Side-chain swaps in an antibody Fv against a cyanobacterial TIGR03792 family protein

The target, a cyanobacterial protein of the TIGR03792 family: MVIEFLRIEVTAQYREQYLQLDREIWTTALAKCPGFISKEVLLNPNKPAEVILIIRWASREEWKSTSCQLLAEVEAQFALATGSIHHQIIESVEYQVIAQ

The starting Fv: VH: QVQLVQSGAEVKKPGASVKVSCKASGYTSTLINANWMRQAPGQGLEWMGWIISVGDLTKYADKFQGRVTFTLDTSISTAYMELSRLRSDDTAVYYCARFFITESDFRSYWGQGTLVTVSS VL: DVVMTQSPLSLPVTLGQPASISCRSSQSLLYSDGNSDLHWYLQKPGQSPQLLIYKVSNRASGVPDRFSGSGSGTDFTLKISRVEAEDVGVYYCMQLLIGVFTFGQGTKLEIK

The predicted pose of the binder on its target:
């Protein structure tokens, strides 16, 4: 199992709207991808312009098997829905989950 | 090259409904979107709303909320716009368009337009 | 709701002379990567709208370099350095903000 960690900068005024669209579009699309397990959204109450996404994948191979064309099309639809809301991935990290 | 082909012109009476189709070709993905606009004779462009295939999510302009319905048939790459309870001031050319938006790019592909005439 | 206001609404121009069209939004347009989703279209007589300028200042494919766009925040401008006969039609600015598109009223460019 691997975790995709994303730190996203988003305009604080529109963060709630961004998260609703992220759920409706990205989470909906990811739920159809092989190996997708879950997605968690973390908010730091002291950082109103920040969103953390924790995406769990069954394996790295399944995560990386997602078509580049599919990702581009989902991104285009998300961009259509979000319009000019500033949002940028400022950190992207892969973690391997080990048994405790 | 993406091409959008719309259904032919229609003549309707007040109170009827019209359904305009918009078929995309030259597109390799099953994910599609459609924006709908209209233009009354001698008037400017007016945005009616959009539909995207992910989640069948729709956005309707407030003016048309409750009278317009957008649908997609992704198996034939076709979008539909249905406008109900037609009035004479709904006489217009109706356009479908596909917008492709990224951080650095914007492209648009428009259908040829469909004239809908509403007259008694 | 964002209101887009174009000026002038009618623009008679002598061939070879410059032209300028203003578009003003009722609220600031948000940036992605430092650009606004503010676009310019030309609708030639009897045709569907065609994209001229996207994201404020980028020329669409096949658009001559006599067309340029500029602006930020609420004020945007389309310029034609030398008007040609093929430039006749109605020019629209269009914005996208939070999934809502809005067109300006249009500017009719004519050769006088």
């Amino acid at each position: 199992m691997v975790i995709e960690f994303l730190r996203i900068e988003v305009t604080a005024q529109y963060r709630e709207q961004y998260l609703q669209l992220d759920r409706e579009i990205w989470t909906t699309a990811l739920a159809k991808c092989p190996g997708f397990i879950s997605k968690e959204v973390l908010l730091n109450p002291n950082k109103p312009a920040e969103v953390i996404l924790i995406i769990r994948w069954a394996s790295r191979e399944e995560w990386k098997s997602t078509s580049c064309q599919l990702l581009a099309e989902v991104e285009a639809q998300f961009a259509l829905a979000t319009g000019s809301i500033h949002h940028q991935i400022i950190e992207s990290v892969e973690y391997q989950v080990i048994a405790q | 090259q993406v091409q959008l082909v719309q259904s032919g012109a229609e003549v309707k009476k007040p109170g009827a409904s019209v359904k305009v189709s918009c078929k995309a070709s030259g597109y390799t993905s099953t994910l599609i979107n459609a924006n709908w606009m209209r233009q009354a004779p001698g008037q400017g462009l007016e945005w009616m709303g959009w539909i995207i295939s992910v989640g069948d999510l729709t956005k309707y302009a407030d003016k048309f909320q409750g009278r317009v319905t957008f649908t997609l048939d992704t198996s034939i790459s076709t979008a539909y716009m249905e406008l109900s309870r037609l009035r004479s001031d709904d006489t217009a050319v109706y356009y479908c368009a596909r917008f492709f938006i990224t951080e650095s790019d914007f492209r648009s592909y428009w259908g040829q337009g469909t004239l809908v005439t509403v007259s008694s | 709701d964002v209101v887009m206001t174009q000026s002038p609404l009618s623009l008679p121009v002598t061939l070879g002379q410059p032209a300028s069209i203003s578009c003003r939004s009722s609220q600031s347009l948000l940036y992605s990567d430092g650009n606004s989703d503010l676009h310019w279209y030309l609708q030639k007589p009897g045709q569907s709208p065609q994209l001229l300028i996207y994201k404020v200042s980028n020329r669409a494919s096949g658009v001559p370099d006599r067309f340029s766009g500029s602006g930020s925040g609420t004020d945007f401008t389309l310029k034609i350095s030398r008007v040609e006969a093929e430039d006749v039609g109605v020019y629209y600015c269009m914005q996208l903000l939070i999934g809502v598109f809005t067109f300006g009223q249009g500017t009719k460019l004519e050769i006088k």

The site centers on a target helix carrying Glu73, Ala76, Gln77, Leu80 and Ala81. The heavy chain (HC) covers this helix and a neighboring helical patch at Glu24, Ile25 and Thr28. The light chain (LC) meets the end of the central helix, the following loop around Ser84, and nearby Tyr14 and Gln17. Binder residues carry an HC or LC label, unlabeled residues belong to the target, and numbering runs sequentially along each chain.

All structures and outcomes here come from computational prediction, not measurement. Each trial modifies the reference, the best design so far, which at first is the starting Fv.

Trial 1, HC I52N, is predicted to be severely damaging. In the reference, HC Ile52 of CDR-H2 rests against Ile25 and Gln77, bridging the two helical patches. With asparagine, the Fv cannot be placed reliably on the target. A polar amide probably makes a poor substitute for a hydrocarbon beside Ile25, and the swap is dropped.

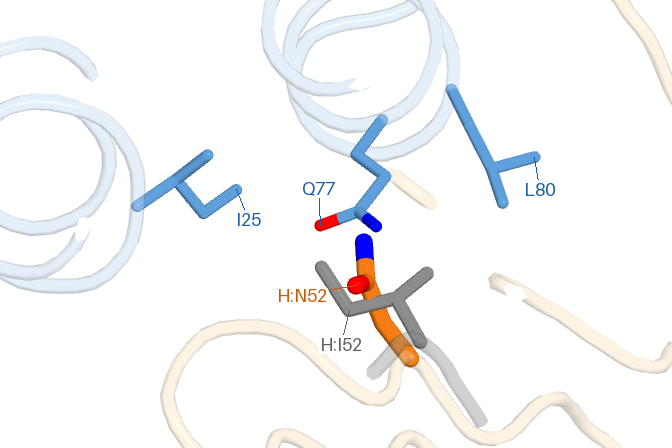
HC I52N, with the old side chain in gray, the new one in orange, and target Ile25, Gln77 and Leu80 in blue. Here and below, any dashes link polar atoms that lie close in one sampled model; the text follows the consensus of the predictions, so the two can differ.

Trial 2 combines HC I101L + LC L30E and is predicted to be tolerated, with no clear gain. HC Ile101 touches Ala79 and Leu80, whereas leucine keeps only Ala79. LC Leu30 lies against Tyr14 and Ser84, while glutamate finds no lasting partner. HC Leu31 also loses Leu70. These lost contacts appear dispensable in this setting, and the reference stays.

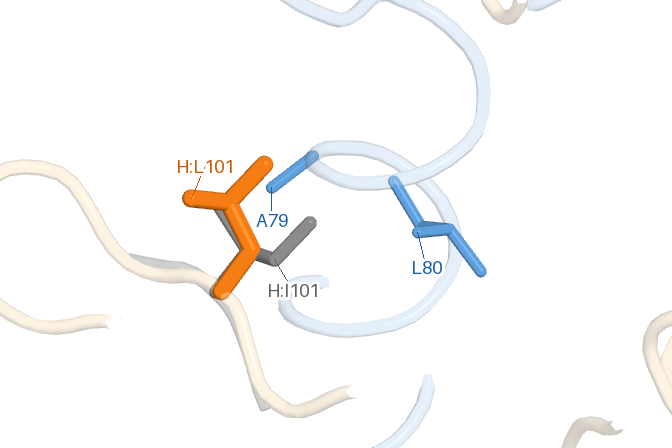
HC I101L beside target Ala79 and Leu80.

Trial 3, HC L31F + HC V54Y, is expected to hurt badly. HC Leu31 originally meets Leu70, Glu73 and Val74. HC Val54 sits against Ile25 and Thr28, with its backbone hydrogen-bonded to Gln77. The variant yields no dependable model of the complex. Either aromatic ring may be too bulky for its place, but their effects cannot be separated.

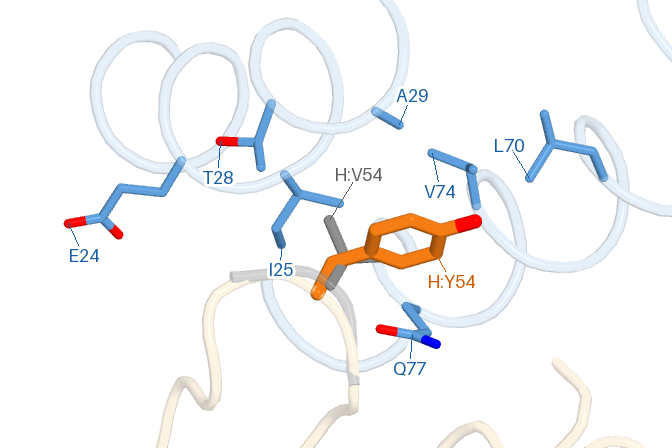
HC V54Y among target residues including Ile25, Thr28 and Gln77.

In trial 4, HC I52L is superior by the score. Leucine contacts Ile25 and Gln77 just as isoleucine does. Elsewhere, LC Gln27 gains a hydrogen bond to Tyr14 and HC Leu31 leaves Leu70. Taken with the asparagine result, this suggests that the position prefers a nonpolar side chain and that leucine's branching fits better, though the unchanged partners do not show why. This variant becomes the reference.

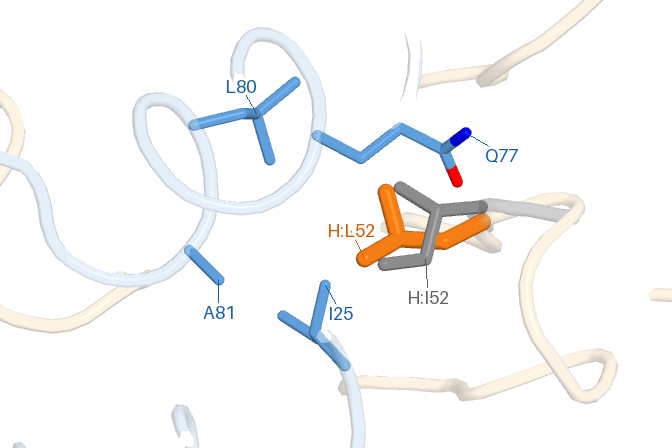
HC I52L with target Ile25, Gln77, Leu80 and Ala81.

Trial 5, LC L97Y + LC I98W, is inferior by the score. In CDR-L3, LC Leu97 contacts Ser84, but tyrosine only grazes Tyr14. LC Trp98 reaches the same Tyr14, Gln17 and Ile85 as isoleucine, and the hydrogen bond from LC Gln27 to Tyr14 disappears. The rings seem to add bulk without adding useful packing.

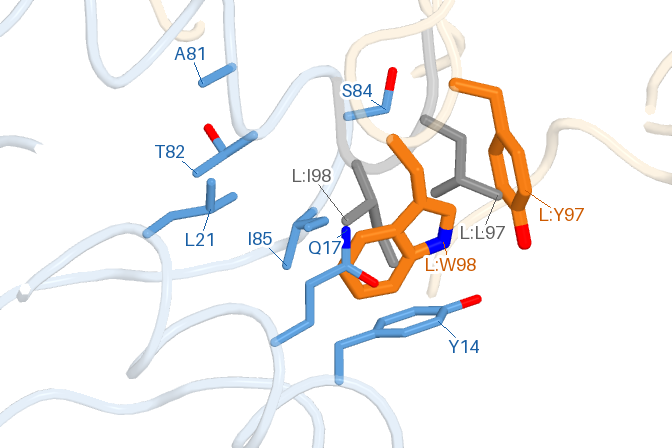
LC L97Y + LC I98W near target Tyr14, Gln17, Ser84 and Ile85.

For trial 6, HC V54Q + LC S32L, the prediction is heavy damage. HC Gln54 keeps touching Ile25, reaches Ala29, and hydrogen-bonds to Thr28 and the Ile25 backbone. However, HC Leu52 trades Ile25 for Leu80, and HC Ser53 loses its backbone bond to Gln77. LC Leu32 replaces a backbone hydrogen bond to His86 with simple packing, and LC Gln27 releases Tyr14. The new hydrogen bonds may come at the price of unsettling CDR-H2.

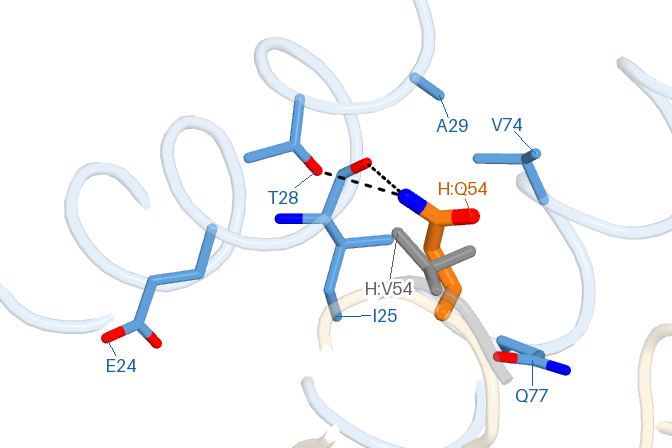
HC V54Q alongside target Ile25, Thr28, Ala29 and Gln77.

Trial 7, HC E103K + LC I98L, is expected to help. HC Glu103 has no stable target contact, and lysine merely brushes Gln88. LC Leu98 retains Tyr14 and Ile85 but not Gln17, while LC Gln27 loses Tyr14 and LC Tyr31 loses Ser84. The contacts do not explain the gain, and neither swap can be credited alone. Both enter the reference.

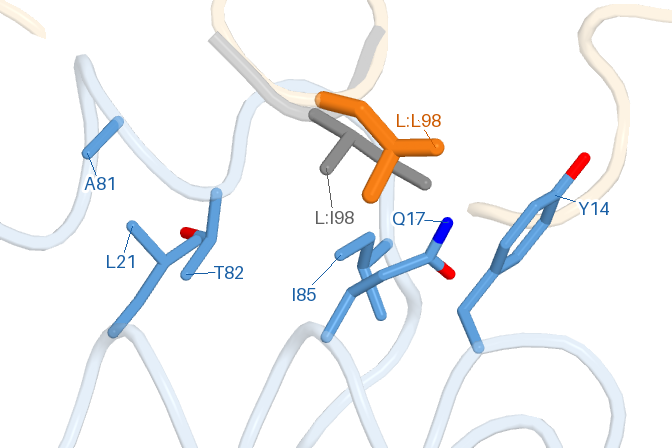
LC I98L facing target Tyr14, Gln17 and Ile85.

Trial 8 introduces LC G99F, which is far inferior by the score. LC Gly99 forms a backbone-to-backbone hydrogen bond with Ala81, near the end of the central helix. With phenylalanine, no trustworthy arrangement of the complex emerges. Such a close approach between main chains probably leaves no room for a large side chain, and the loop may also need glycine's flexibility.

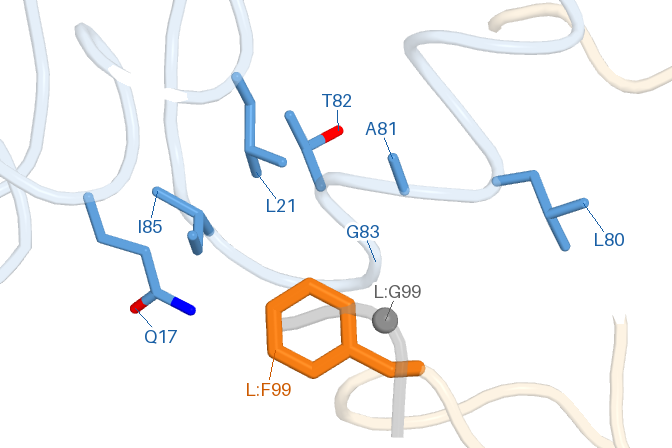
LC G99F near target Leu80, Ala81, Thr82 and Gly83.

Trial 9, HC F100W + LC L96Y, is predicted to be advantageous. HC Phe100 of CDR-H3 touches only Ala76, whereas tryptophan extends across Ala72, Glu73 and Ala76. LC Tyr96 keeps leucine's contact with Gly83 and adds Leu80, giving up a backbone hydrogen bond to Ser84. Small alanine and glycine residues plausibly leave flat surfaces on which broad rings can lie. The pair is carried forward, with the share of each swap unknown.

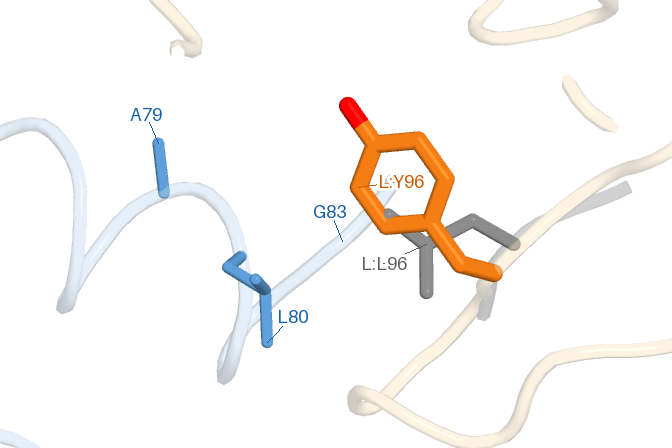
LC L96Y beside target Ala79, Leu80 and Gly83.

In trial 10, HC W100F + HC I101L is expected to hurt greatly. HC Phe100 falls back to Ala76 alone, and HC Leu101 keeps Leu80 but loses Ala79. HC Ile32 and HC Asn33 also lose their packing along the helix, although new contacts appear, including a salt bridge from HC Arg98 to Glu73. Since HC I101L is tolerated in trial 2, removing tryptophan is the likelier cause, but the backgrounds differ.

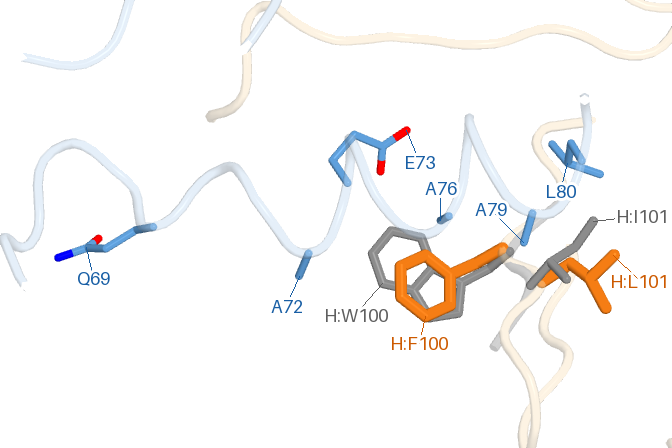
HC W100F + HC I101L along target Ala72, Glu73, Ala76, Ala79 and Leu80.

Trial 11 takes LC S32L alone and is predicted to be neutral. Serine and leucine both rest against His86, so the extra hydrocarbon finds no new partner. This points toward HC V54Q as the main problem in trial 6, although the reference has changed since then. Serine stays.

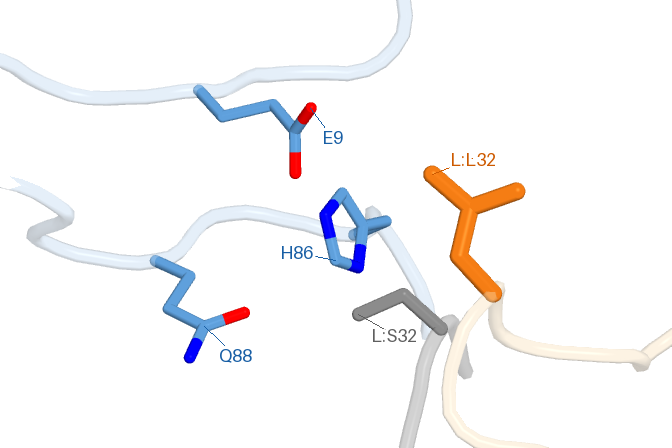
LC S32L with target Glu9, His86 and Gln88.

Trial 12, HC T30R, comes out about level by the score. Threonine hardly reaches Glu73, while arginine lies against it and forms a salt bridge. The costs of shedding water and immobilizing a long side chain may cancel the attraction. The swap is not kept.

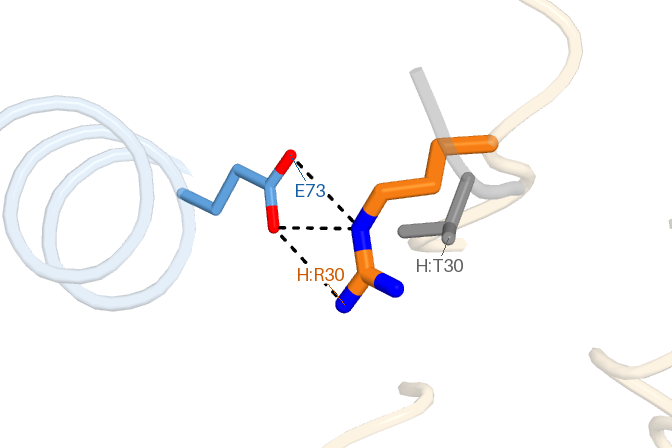
HC T30R next to target Glu73.

HC I32R, in trial 13, is predicted to be strongly damaging. HC Ile32 spans Glu73 and Gln77, one helical turn apart, but arginine retains only Glu73. A salt bridge to Glu73 does appear, though it comes from HC Arg98. The position seems better served by a compact nonpolar group against the carbon stems of these polar residues than by a long charged one.

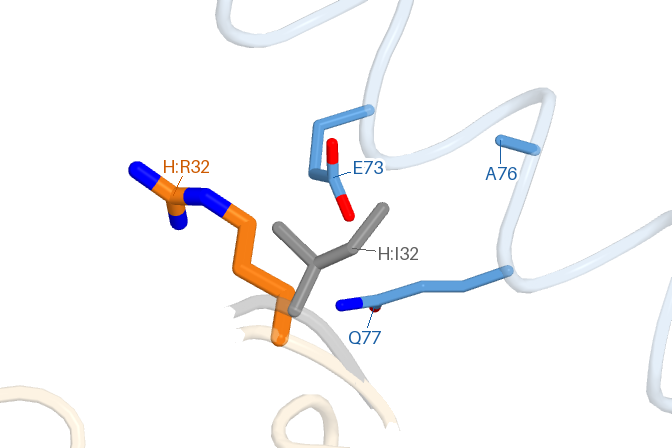
HC I32R facing target Glu73, Ala76 and Gln77.

Trial 14, LC Y96T + LC L97H, is expected to hurt. LC Tyr96 covers Leu80 and Gly83, whereas threonine only skims Gly83. LC His97 contacts Tyr14 in place of Ser84. LC Asp37 picks up Ser84, but LC Leu98 loses the main-chain hydrogen bond it makes with Thr82 in the reference. A looser fit of CDR-L3 around the helix end is a plausible cause.

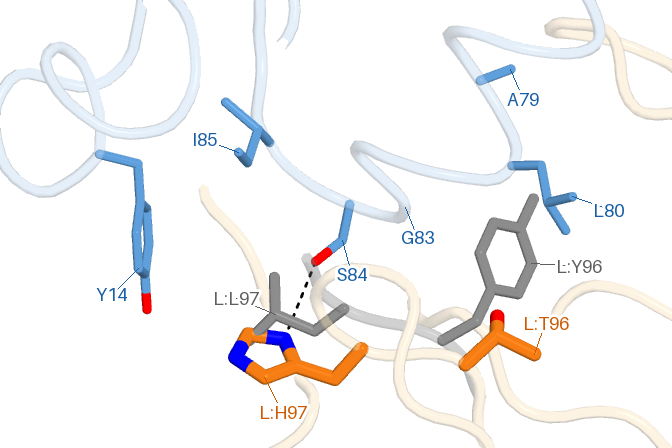
LC Y96T + LC L97H near target Tyr14, Leu80, Gly83 and Ser84.

Trial 15 pairs HC L57R + LC Y31Q and is inferior by the score. HC Arg57 preserves leucine's contacts with Glu24 and Ile25 and adds a salt bridge to Glu24. LC Gln31 touches Ser84 as tyrosine does, and LC Asp37 joins it there, but LC Tyr96 slips off Leu80. That indirect loss may outweigh the new charge pair, and either swap could be responsible.

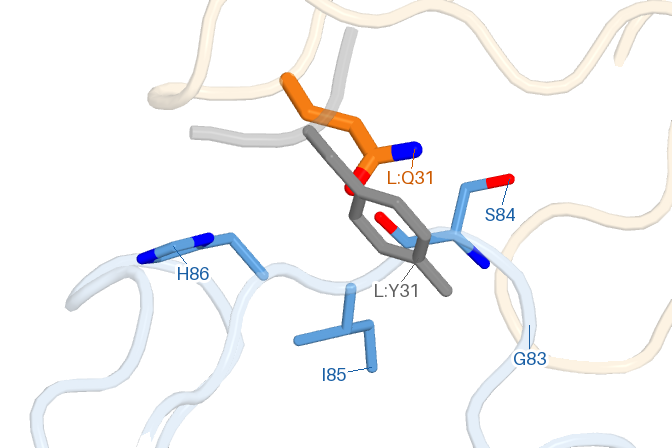
LC Y31Q beside target Gly83, Ser84, Ile85 and His86.

Trial 16, HC I32L + LC Y96L, is predicted to be damaging. HC Leu32 keeps both Glu73 and Gln77. LC Leu96 holds Gly83 and recovers its backbone bond to Ser84, but misses Leu80, and the bond between LC Leu98 and Thr82 is lost again. The resemblance to trial 14 argues for tyrosine at LC position 96, without excluding a cost from the HC swap.

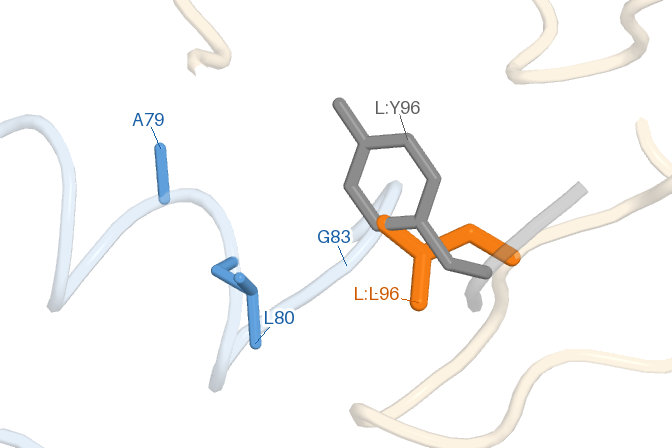
LC Y96L with target Ala79, Leu80 and Gly83.

In trial 17, LC S32D is expected neither to help nor to hurt. Aspartate maintains serine's contact with His86 and adds a hydrogen bond to it. Serine, leucine and aspartate all fare similarly, suggesting that this position is largely indifferent to polarity. The reference is unchanged.

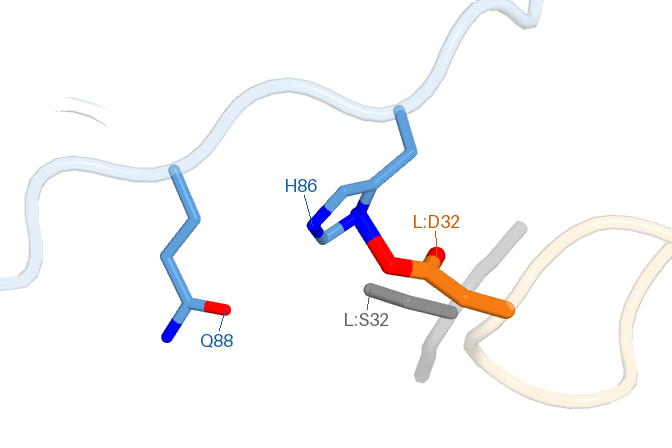
LC S32D next to target His86 and Gln88.

Trial 18, LC Y31D + LC F101W, is inferior by the score. LC Tyr31 lies against Ser84, while aspartate makes only glancing contact with Ser84 and His86. LC Trp101 meets Leu80 as phenylalanine does. Across the interface, HC Ser29 and HC Leu31 gain hydrogen bonds to Glu73, but HC Ile32 loses its packing and HC Ser53 its backbone bond to Gln77. The larger ring may shift the whole Fv, though the loss of tyrosine could also matter.

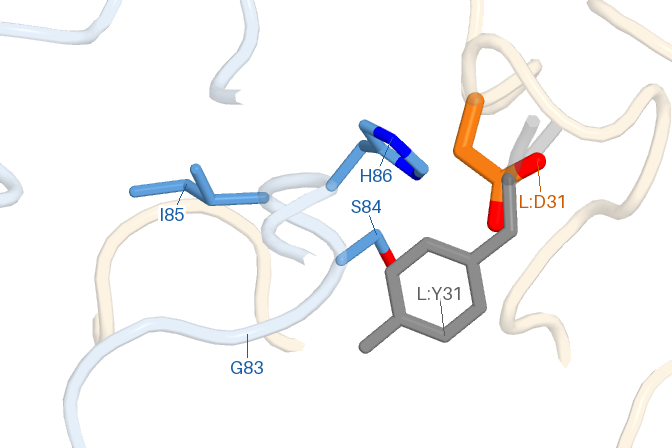
LC Y31D alongside target Gly83, Ser84, Ile85 and His86.

The best design overall is the reference set in trial 9, carrying HC I52L + HC F100W + HC E103K + LC L96Y + LC I98L. It is far superior to the start by the score, and its interface is predicted with confidence.

Its sequence: VH: QVQLVQSGAEVKKPGASVKVSCKASGYTSTLINANWMRQAPGQGLEWMGWILSVGDLTKYADKFQGRVTFTLDTSISTAYMELSRLRSDDTAVYYCARFWITKSDFRSYWGQGTLVTVSS VL: DVVMTQSPLSLPVTLGQPASISCRSSQSLLYSDGNSDLHWYLQKPGQSPQLLIYKVSNRASGVPDRFSGSGSGTDFTLKISRVEAEDVGVYYCMQYLLGVFTFGQGTKLEIK

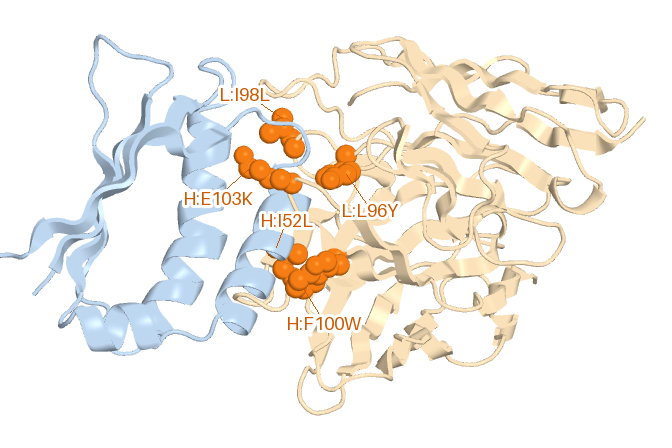
The final complex, with the target in pale blue, the binder in pale orange, and side chains that differ from the start as orange spheres.

The predictions favor a binder that covers the central helix with closely fitted nonpolar side chains. Broad rings suit its small residues, with HC Trp100 over Ala72 and Ala76 and LC Tyr96 over Gly83, a benefit seen for the two together. Leu80 is surrounded by HC Asn33, HC Trp50, HC Phe99, HC Ile101, LC Tyr96 and LC Phe101. Around Ile25 and Gln77, the preference is for aliphatic residues: HC Ile32, HC Leu52, HC Val54 and probably HC Leu57. LC Leu98 offers similar chemistry to Tyr14 and Ile85.

The favored hydrogen bonds mostly use the binder's backbone, from HC Ser53 and HC Val54 to Gln77, from LC Leu98 to Thr82, and from LC Gly99 to Ala81. Single swaps argue against asparagine at HC position 52, arginine at HC position 32 and a bulky replacement for LC Gly99. Paired swaps caution, less directly, against enlarging HC Val54, crowding CDR-L3 with further rings or replacing LC Tyr31. HC position 30 and LC position 32 accept the changes tried, but no variant that adds a peripheral salt bridge comes out ahead. Predicted binding is better served by preserving the packing and close backbone approach along the helix.